# Mutating a minibinder against a DUF4595 domain-containing protein

The target was a DUF4595 domain-containing protein from Avrilella dinanensis.

Target sequence: MNKITKLLFAFVAVASFSLTSCEPDYVTDGSTVPSEAHITISYLDSEGNVTSTKEYSYDKTNSQVSGVRGPRQDVDGVSYTESTIVTAPRPDSDLPAFTIFFEYQEETGIYQINENGRNTAMISIDGINDIYTSIDEGGQLEVFNYNILTGSAVADMYFRSRSEFSFYAKNPVTNQTCRVQGTATTNFKL

Starting binder: MEELAKEIMEEAKKKAGPGSSLNEIKYLAFAIAAYAARDNNFDEDEVRELFRKVYDELYKLEKERR

The predicted pose of the binder on its target:
């Protein structure tokens, strides 16, 4: 219900003047709409208490933020497309690199972020030797405005998406745990 | 870009070590790809292309392991 309601509100707001259009209403112009993200990382001690908190904001001045689609897969009659939200911080930024992996399915806007499987996340704080990966503590990704009217019929069209997420992660080398909460706006290109 | 993605995948597999899970290799590959994109100042299209190529390499590996 909430996913459908949010999609309908976004659809009404964006497409209210295009009810008679025979073409896809390509309202997403990836060249003009900046991708961005914001995360809060809360580091936890062994008792689960927050010991420090860091906030990071990503925009075109300090990072690329992109939606990426992997290969379509058909397994036992089930079709899905692996998708990711990725960041690539620019040189001289202090930004961590994070990636959220999810099995895109058109009817679903909420994905559980787990330790194993295909709906997972990672954050690299200070290089490839300092990676935190998601754990089974109720992590979630909610994806909004994954337009169903503008992109499914035409290759190389952009889909603009907003996402809200939270997950717990652990560095398997140090056993340090953190909680990551954030948002991202990304353009997915088919 | 294909050559870079293959180099990234080889580095990820080497770093993960023999017997590593597909997810461990995936995390390393995407982290390495992010820093490669950073070091080359890739634009949005280049980032998307690189990560898509890395995905293609991961898909090949997944099929081999079945």
């Amino acid at each position: 219900m909430n996913k459908i309601t949010k999609l309908l509100f976004a659809f009404v707001a964006v497409a209210s003047f295009s009810l008679t259009s025979c073409e896809p209403d390509y309202v997403t112009d990836g060249s003009t709409v900046p991708s961005e993200a914001h995360i809060t990382i809360s580091y936890l001690d062994s008792e689960g208490n927050v010991t420090s908190t860091k906030e990071y904001s990503y925009d075109k001045t300090n990072s690329q933020v992109s939606g990426v689609r992997g290969p379509r897969q058909d397994v036992d009659g089930v079709s899905y497309t692996e998708s990711t939200i990725v960041t690539a911080p620019r040189p001289d930024s202090d930004l961590p690199a994070f990636t959220i992996f999810f099995e895109y399915q058109e009817e679903t806007g909420i994905y559980q972020i787990n330790e194993n499987g295909r709906n997972t996340a990672m954050i690299s704080i200070d290089g490839i030797n300092d990676i935190y990966t998601s754990i089974d503590e109720g992590g979630q990704l909610e994806v909004f405005n994954y337009n169903i009217l503008t992109g499914s019929a035409v290759a190389d069209m952009y889909f603009r998406s907003r996402s809200e997420f939270s997950f717990y992660a652990k560095n398997p080398v140090t056993n340090q745990t953190c909680r990551v909460q954030g948002t991202a706006t990304t353009n997915f290109k088919l | 870009m294909e050559e870079l993605a293959k180099e990234i995948m080889e580095e990820a597999k080497k770093k993960a070590g023999p017997g590593s899970s597909l997810n461990e290799i995936k995390y390393l590959a995407f982290a390495i790809a992010a820093y490669a994109a950073r070091d080359n100042n890739f634009d949005e299209d280049e980032v998307r292309e690189l990560f898509r190529k890395v995905y293609d390499e991961l898909y090949k590996l997944e099929k081999e392991r079945r």

All structures and binding outcomes described here were computed, and none was measured.

## 1. Ala37→Leu

Relative to the starting design, the first reference, Ala37→Leu was predicted to be neutral for binding. Alanine, in helix 2, had only grazed target Ala88, whereas leucine rested against it. Binder Arg38, however, lost contact with target Arg90, perhaps offsetting the gain. The mutation was not kept.

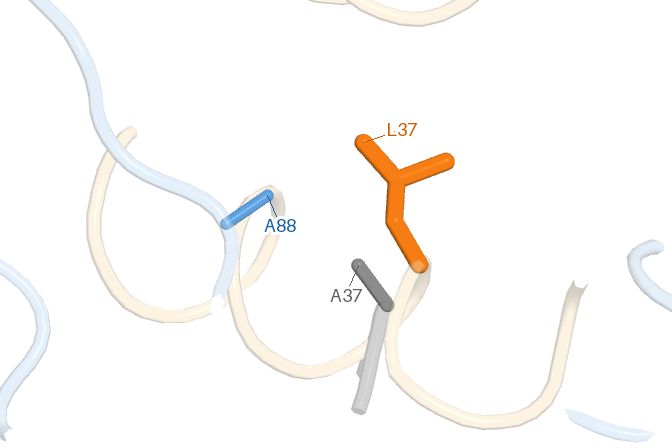
Ala37→Leu beside target Ala88, with the old side chain gray, the new one orange and target residues blue. Dashes in these pictures mark polar contacts in a single prediction; the description keeps to bonds found in a majority of the models.

## 2. Ala34→Ser/Tyr55→Lys

The Ala34→Ser/Tyr55→Lys mutant was expected to bind more avidly than the reference. In helix 2, serine added a hydrogen bond to the backbone of target Thr87, which alanine had hardly reached. In helix 3, Tyr55 had lain across target Val68, Gly70, Pro71, Glu82 and Thr84. Lysine retained the Val68 contact, hydrogen-bonded to Thr84 and formed a salt bridge with Glu82, as binder Lys26 now also did.

Positive charge plausibly suited this acidic spot, although the credit could not be divided between the mutations. Both entered the reference.

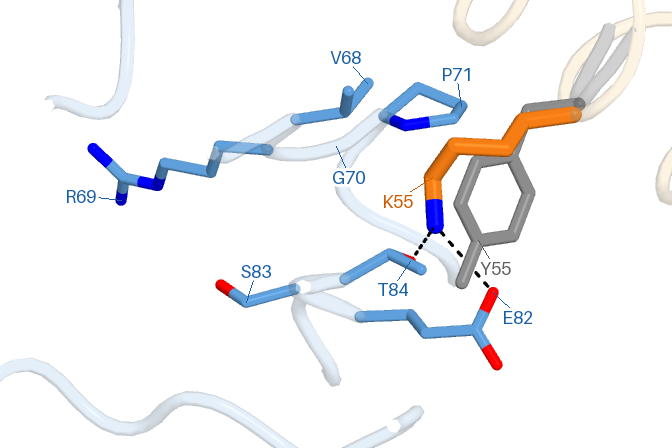
Tyr55→Lys with target Val68, Gly70, Pro71, Glu82 and Thr84.

## 3. Val47→Leu/Arg48→Phe

Against the reference, Val47→Leu/Arg48→Phe was predicted to give a poorer binder. In helix 3, leucine kept valine's contact with target Gln64 but lost Ala88. Arg48 had hydrogen-bonded to the target backbone at Gly67 and to Asn187. Phenylalanine leaned on target Val68 and Lys189 but had no donor to replace those bonds, a possible reason for the decline. The pair was dropped.

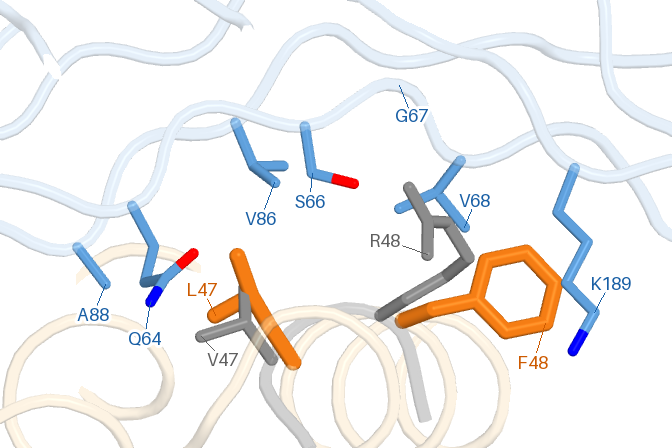
Val47→Leu/Arg48→Phe with target Gln64, Gly67, Val68, Ala88 and Lys189.

## 4. Leu28→Lys

The Leu28→Lys variant was modelled as less able to bind than the reference. Both side chains at this helix 2 position merely brushed target Ile128 and Ile131, so the contacts did not explain the result. A charge may have been unwelcome so near these hydrophobic residues. Leucine stayed.

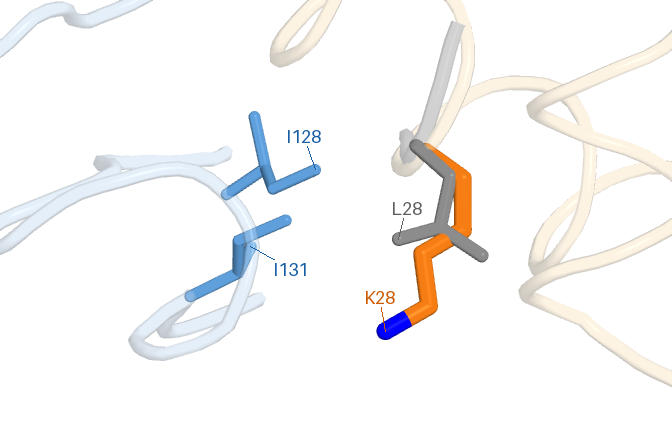
Leu28→Lys near target Ile128 and Ile131.

## 5. Glu44→Ser/Arg48→Gln

Glu44→Ser/Arg48→Gln was judged likely to be neutral for binding relative to the reference. At the start of helix 3, serine made only glancing contacts where the Glu44 backbone had bonded to target Gln64. Glutamine lost arginine's contact with target Lys189 but preserved the hydrogen bonds to Gly67 and Asn187. Together with trial 3, this suggested that hydrogen bonding mattered more than charge at position 48. Neither mutation was retained.

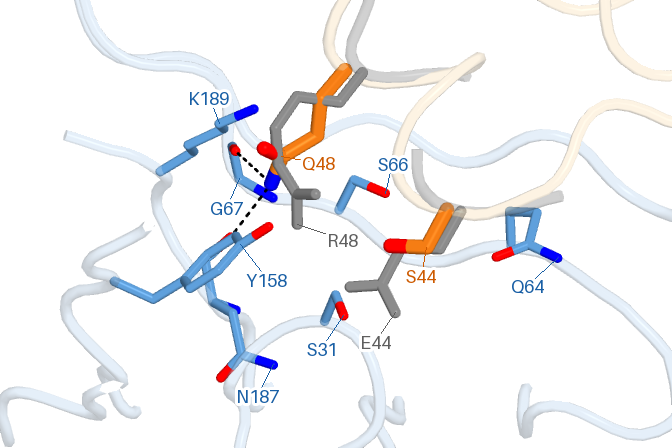
Glu44→Ser/Arg48→Gln with target Gln64, Ser66, Gly67, Asn187 and Lys189.

## 6. Tyr27→Phe

The Tyr27→Phe mutant was expected to bind about as well as the reference. Removing the hydroxyl from this helix 2 residue cost a hydrogen bond to target Thr120, but the ring still sat against target Phe101, Thr120, Met122 and Thr133. The hydroxyl therefore seemed dispensable while the ring remained. The reference kept tyrosine.

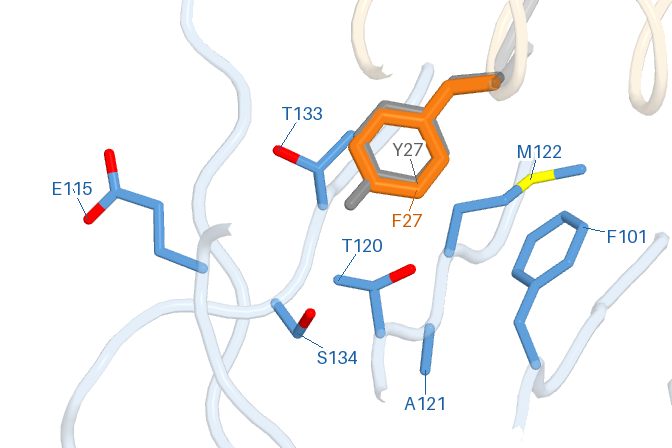
Tyr27→Phe among target Phe101, Thr120, Met122 and Thr133.

## 7. Asn41→Ile

Asn41→Ile was predicted to leave binding essentially unchanged from the reference. Asparagine, in the loop between helices 2 and 3, had only skimmed target Arg90 and Pro91, and isoleucine found no lasting contact. There was apparently little to gain or lose, and the mutation was set aside.

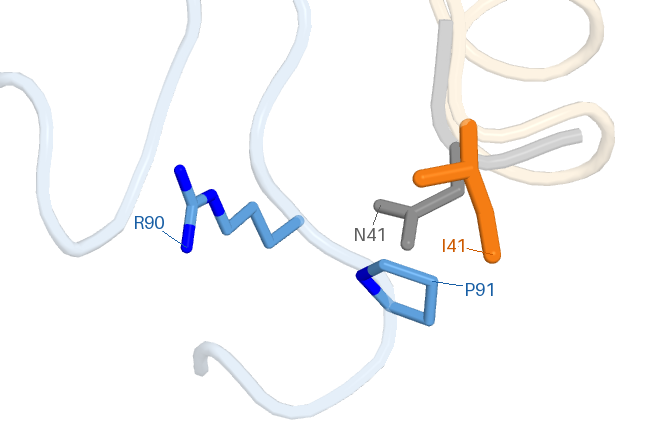
Asn41→Ile near target Arg90 and Pro91.

## 8. Phe51→Leu

The Phe51→Leu variant was modelled as far less able to bind than the reference. Leucine, in helix 3, still touched target Val68 and Val86, as phenylalanine had. The losses lay nearby: binder Phe30 parted from target Val86 and Thr99, and binder Ala31 from target Ile131. The shorter, branched side chain may have supported this hydrophobic cluster poorly. Phenylalanine stayed.

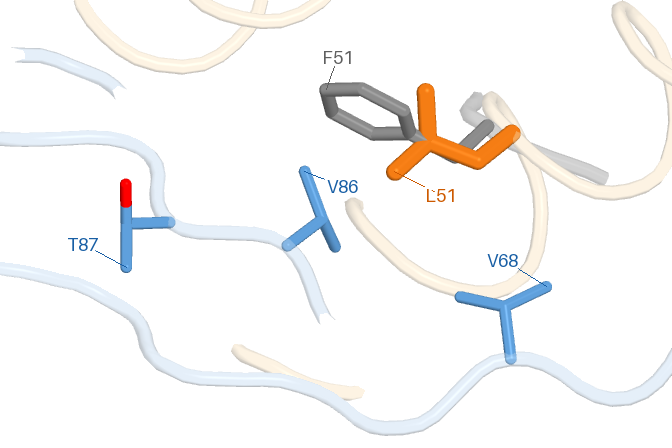
Phe51→Leu with target Val68, Val86 and Thr87.

## 9. Asn23→Gln

Relative to the reference, Asn23→Gln was predicted to be beneficial for binding. Asparagine, early in helix 2, had made only faint contact with target Glu115, Asn116, Gly117 and Thr120. Glutamine hydrogen-bonded to the Glu115 backbone, probably because its extra methylene brought the amide within reach. This variant became the reference.

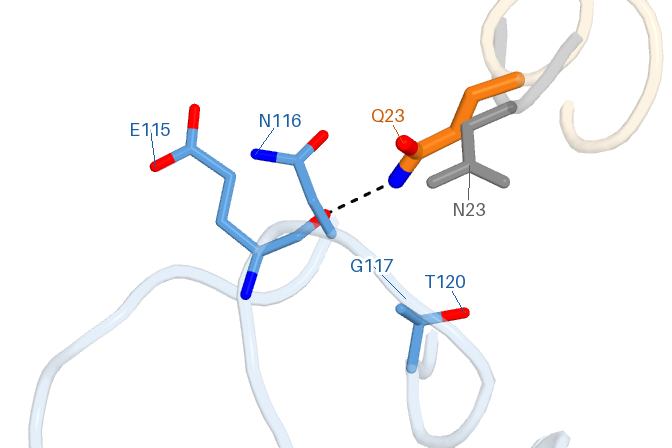
Asn23→Gln beside target Glu115, Asn116, Gly117 and Thr120.

## 10. Lys15→Leu/Glu24→Asp

The Lys15→Leu/Glu24→Asp mutant was expected to bind less avidly than the reference. Lys15, in helix 1, had lain along target Ile128 and hydrogen-bonded to Asn129. Leucine lost the bond and scarcely reached Ile128. Neither acid at position 24 in helix 2 engaged the target consistently, making lysine's loss the likelier, though unproven, cause. Both mutations were discarded.

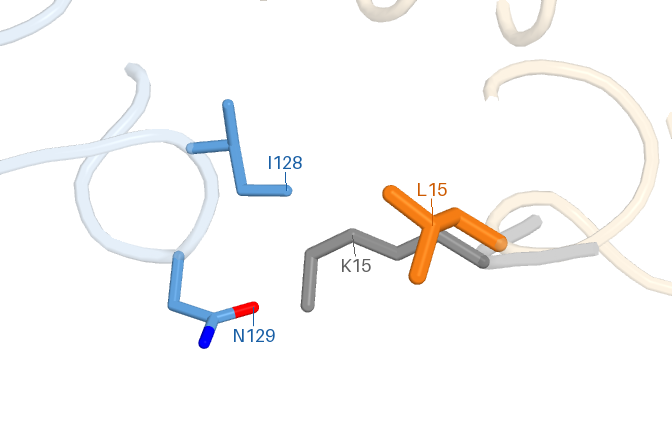
Lys15→Leu beside target Ile128 and Asn129.

## 11. Phe42→Ser

Against the reference, Phe42→Ser was predicted to give an equally good binder. Phenylalanine, in the loop before helix 3, had little contact with target Gln64, while serine bonded to it through its backbone. Small gains elsewhere came with losses, including the contact between binder Tyr35 and target Ser124. The ring seemed unnecessary for the interface, but the reference was left unchanged.

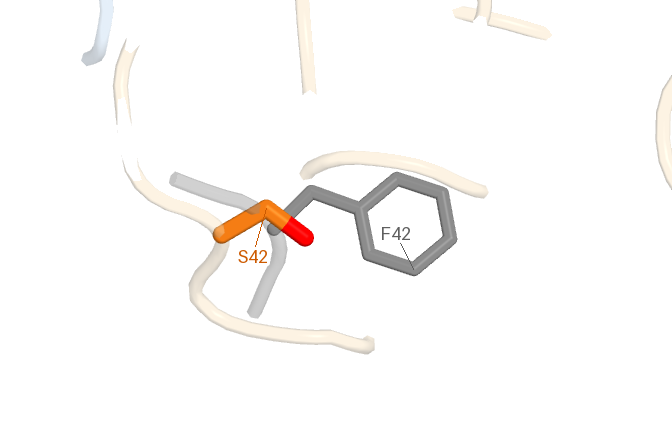
Phe42→Ser, with no target residue close enough to be drawn.

## 12. Gln23→Glu/Arg52→Glu

The Gln23→Glu/Arg52→Glu variant was modelled as far less able to bind than the reference. Glu23 lost glutamine's hydrogen bond to the backbone of target Glu115. In helix 3, Arg52 had bonded to the backbone of target Arg69 and touched Gly70, and Glu52 did neither. The salt bridge from binder Lys26 to target Glu82 also disappeared.

A carboxylate cannot donate to a backbone carbonyl, so either mutation could have been responsible. Both were rejected.

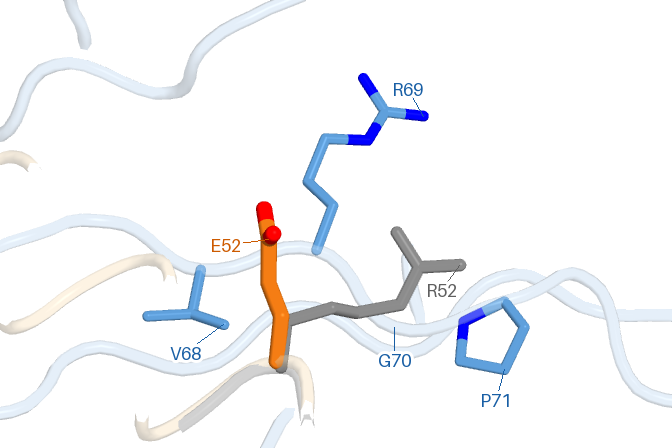
Arg52→Glu with target Val68, Arg69, Gly70 and Pro71.

## 13. Tyr35→Asn/Asp43→Ser

Tyr35→Asn/Asp43→Ser was judged likely to be neutral for binding relative to the reference. Tyr35, in helix 2, had covered target Ser124, Gly127 and Ile128, hydrogen-bonding to Ser124 and the Gly127 backbone. Asparagine only grazed Ile128, while loop position 43 remained marginal to target Gln64.

New contacts from binder Ala31 to target Ile128 and from the binder Phe42 backbone to target Gln64 may have compensated. Even so, extensive contacts had not made the tyrosine indispensable. The pair was not adopted.

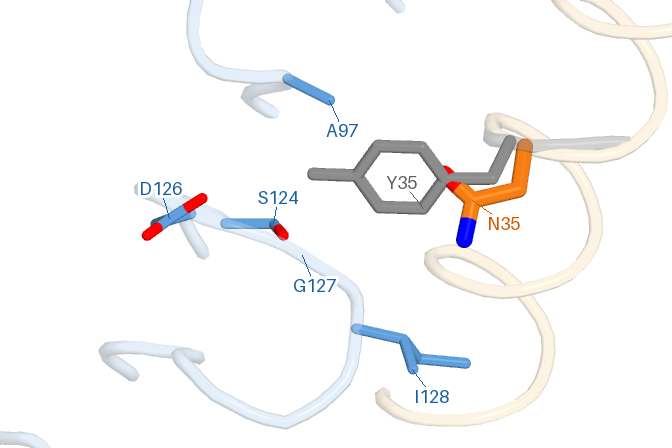
Tyr35→Asn with target Ser124, Gly127 and Ile128.

## 14. Lys26→Met

The Lys26→Met mutant was expected to bind much less avidly than the reference. Methionine preserved this helix 2 position's contact with target Phe101 but could not form lysine's salt bridge with target Glu82. Binder Lys55 also lost its hold on target Glu82 and Val68. Since the side chains are similar in size, the missing charge was the probable cause. Lysine stayed.

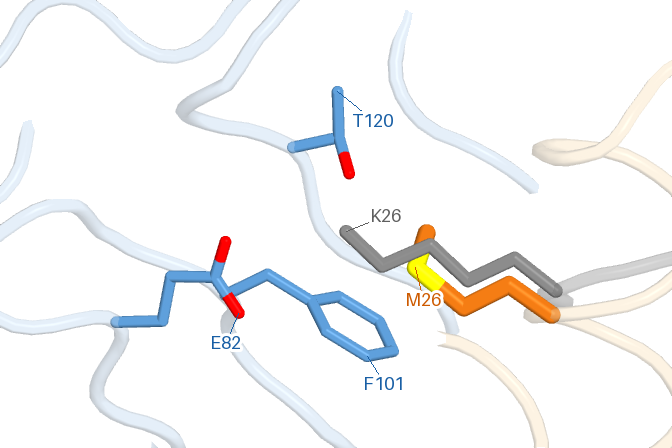
Lys26→Met with target Glu82, Phe101 and Thr120.

## 15. Ala33→Gly/Phe51→Met

Against the reference, Ala33→Gly/Phe51→Met was predicted to give a better binder. Position 33 in helix 2 had no persistent target contact before or after, and methionine kept phenylalanine's contacts with target Val68 and Val86. Binder Glu44 gained hydrogen bonding to target Ser35 and contact with Val65, while binder Tyr27 lost its bond to target Thr120.

Long, flexible methionine may have fitted where leucine had not, but glycine could also have let the helices settle differently. Both mutations entered the reference.

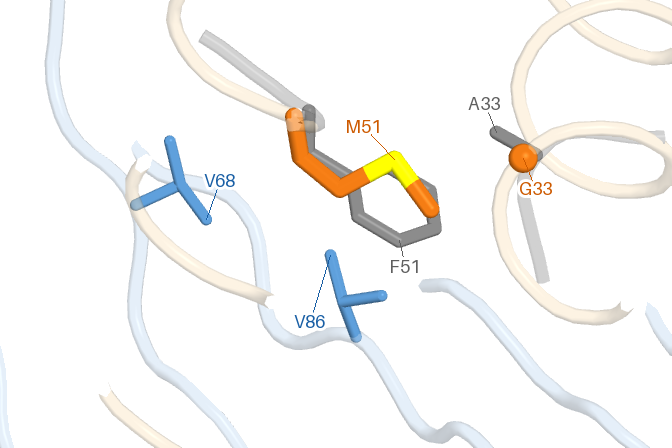
Ala33→Gly/Phe51→Met with target Val68 and Val86.

## 16. Ser34→Leu/Asp43→Gln

The Ser34→Leu/Asp43→Gln variant was modelled as less able to bind than the reference. Leucine exchanged serine's hydrogen bond to the backbone of target Thr87 for nonpolar contacts with Val86, Thr87 and Ala97. Gln43 bonded to target Gln64, which aspartate had hardly reached. Meanwhile, binder Glu44 lost its bonds to target Ser66 and Asn187. Leucine's bulk may have shifted the binder, though neither mutation was tested alone. The pair was dropped.

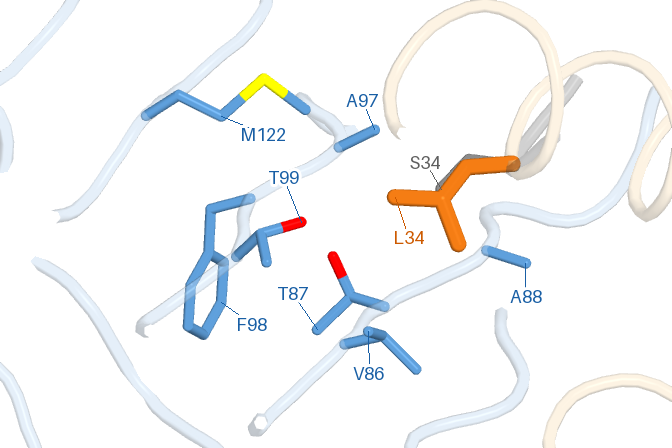
Ser34→Leu with target Val86, Thr87, Ala88 and Ala97.

## The final design

The best design was the one from trial 15, carrying Asn23→Gln/Ala33→Gly/Ala34→Ser/Phe51→Met/Tyr55→Lys. It was predicted to bind far better than the starting design, and its interface was modelled with confidence.

Final binder: MEELAKEIMEEAKKKAGPGSSLQEIKYLAFAIGSYAARDNNFDEDEVRELMRKVKDELYKLEKERR

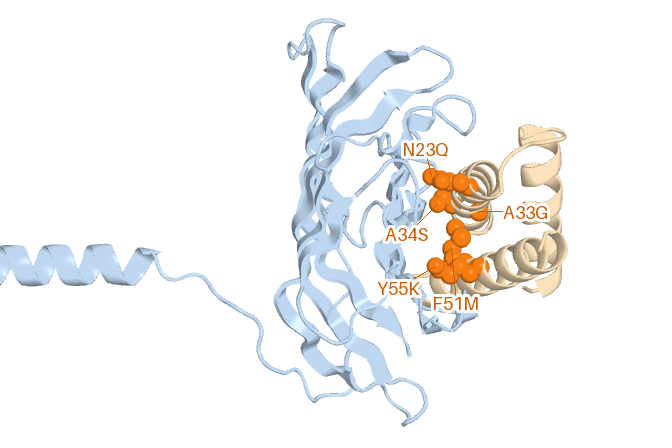
The final complex, with the target pale blue, the binder pale orange and side chains that differ from the start as orange spheres.

## What this target wants from a binder

The predictions favored a hydrophobic center on helices 2 and 3. An aromatic ring at binder position 27 and Phe30 lay over target Phe101, Met122, Thr99 and Val86. Position 51, against target Val68 and Val86, was shape-sensitive: phenylalanine served and methionine did well alongside Gly33, but leucine fared badly.

They also favored positive charge facing target Glu82, clearly at binder Lys26 and probably at Lys55. Hydrogen-bond donors aimed at the target backbone recurred: glutamine at 23, serine at 34, arginine or glutamine at 48, and arginine at 52. Of these, only the gain from Gln23 was isolated. Binder Lys15 also appeared worth keeping beside target Asn129.

The changes to avoid, by these predictions, were methionine at 26, lysine at 28 and leucine at 51. Paired trials also argued against acids at 23 and 52 and against hydrophobic replacements for the polar residues at 15, 34 and 48. Binder positions 35, 37, 41 and 42 tolerated the substitutions tried, with no predicted gain.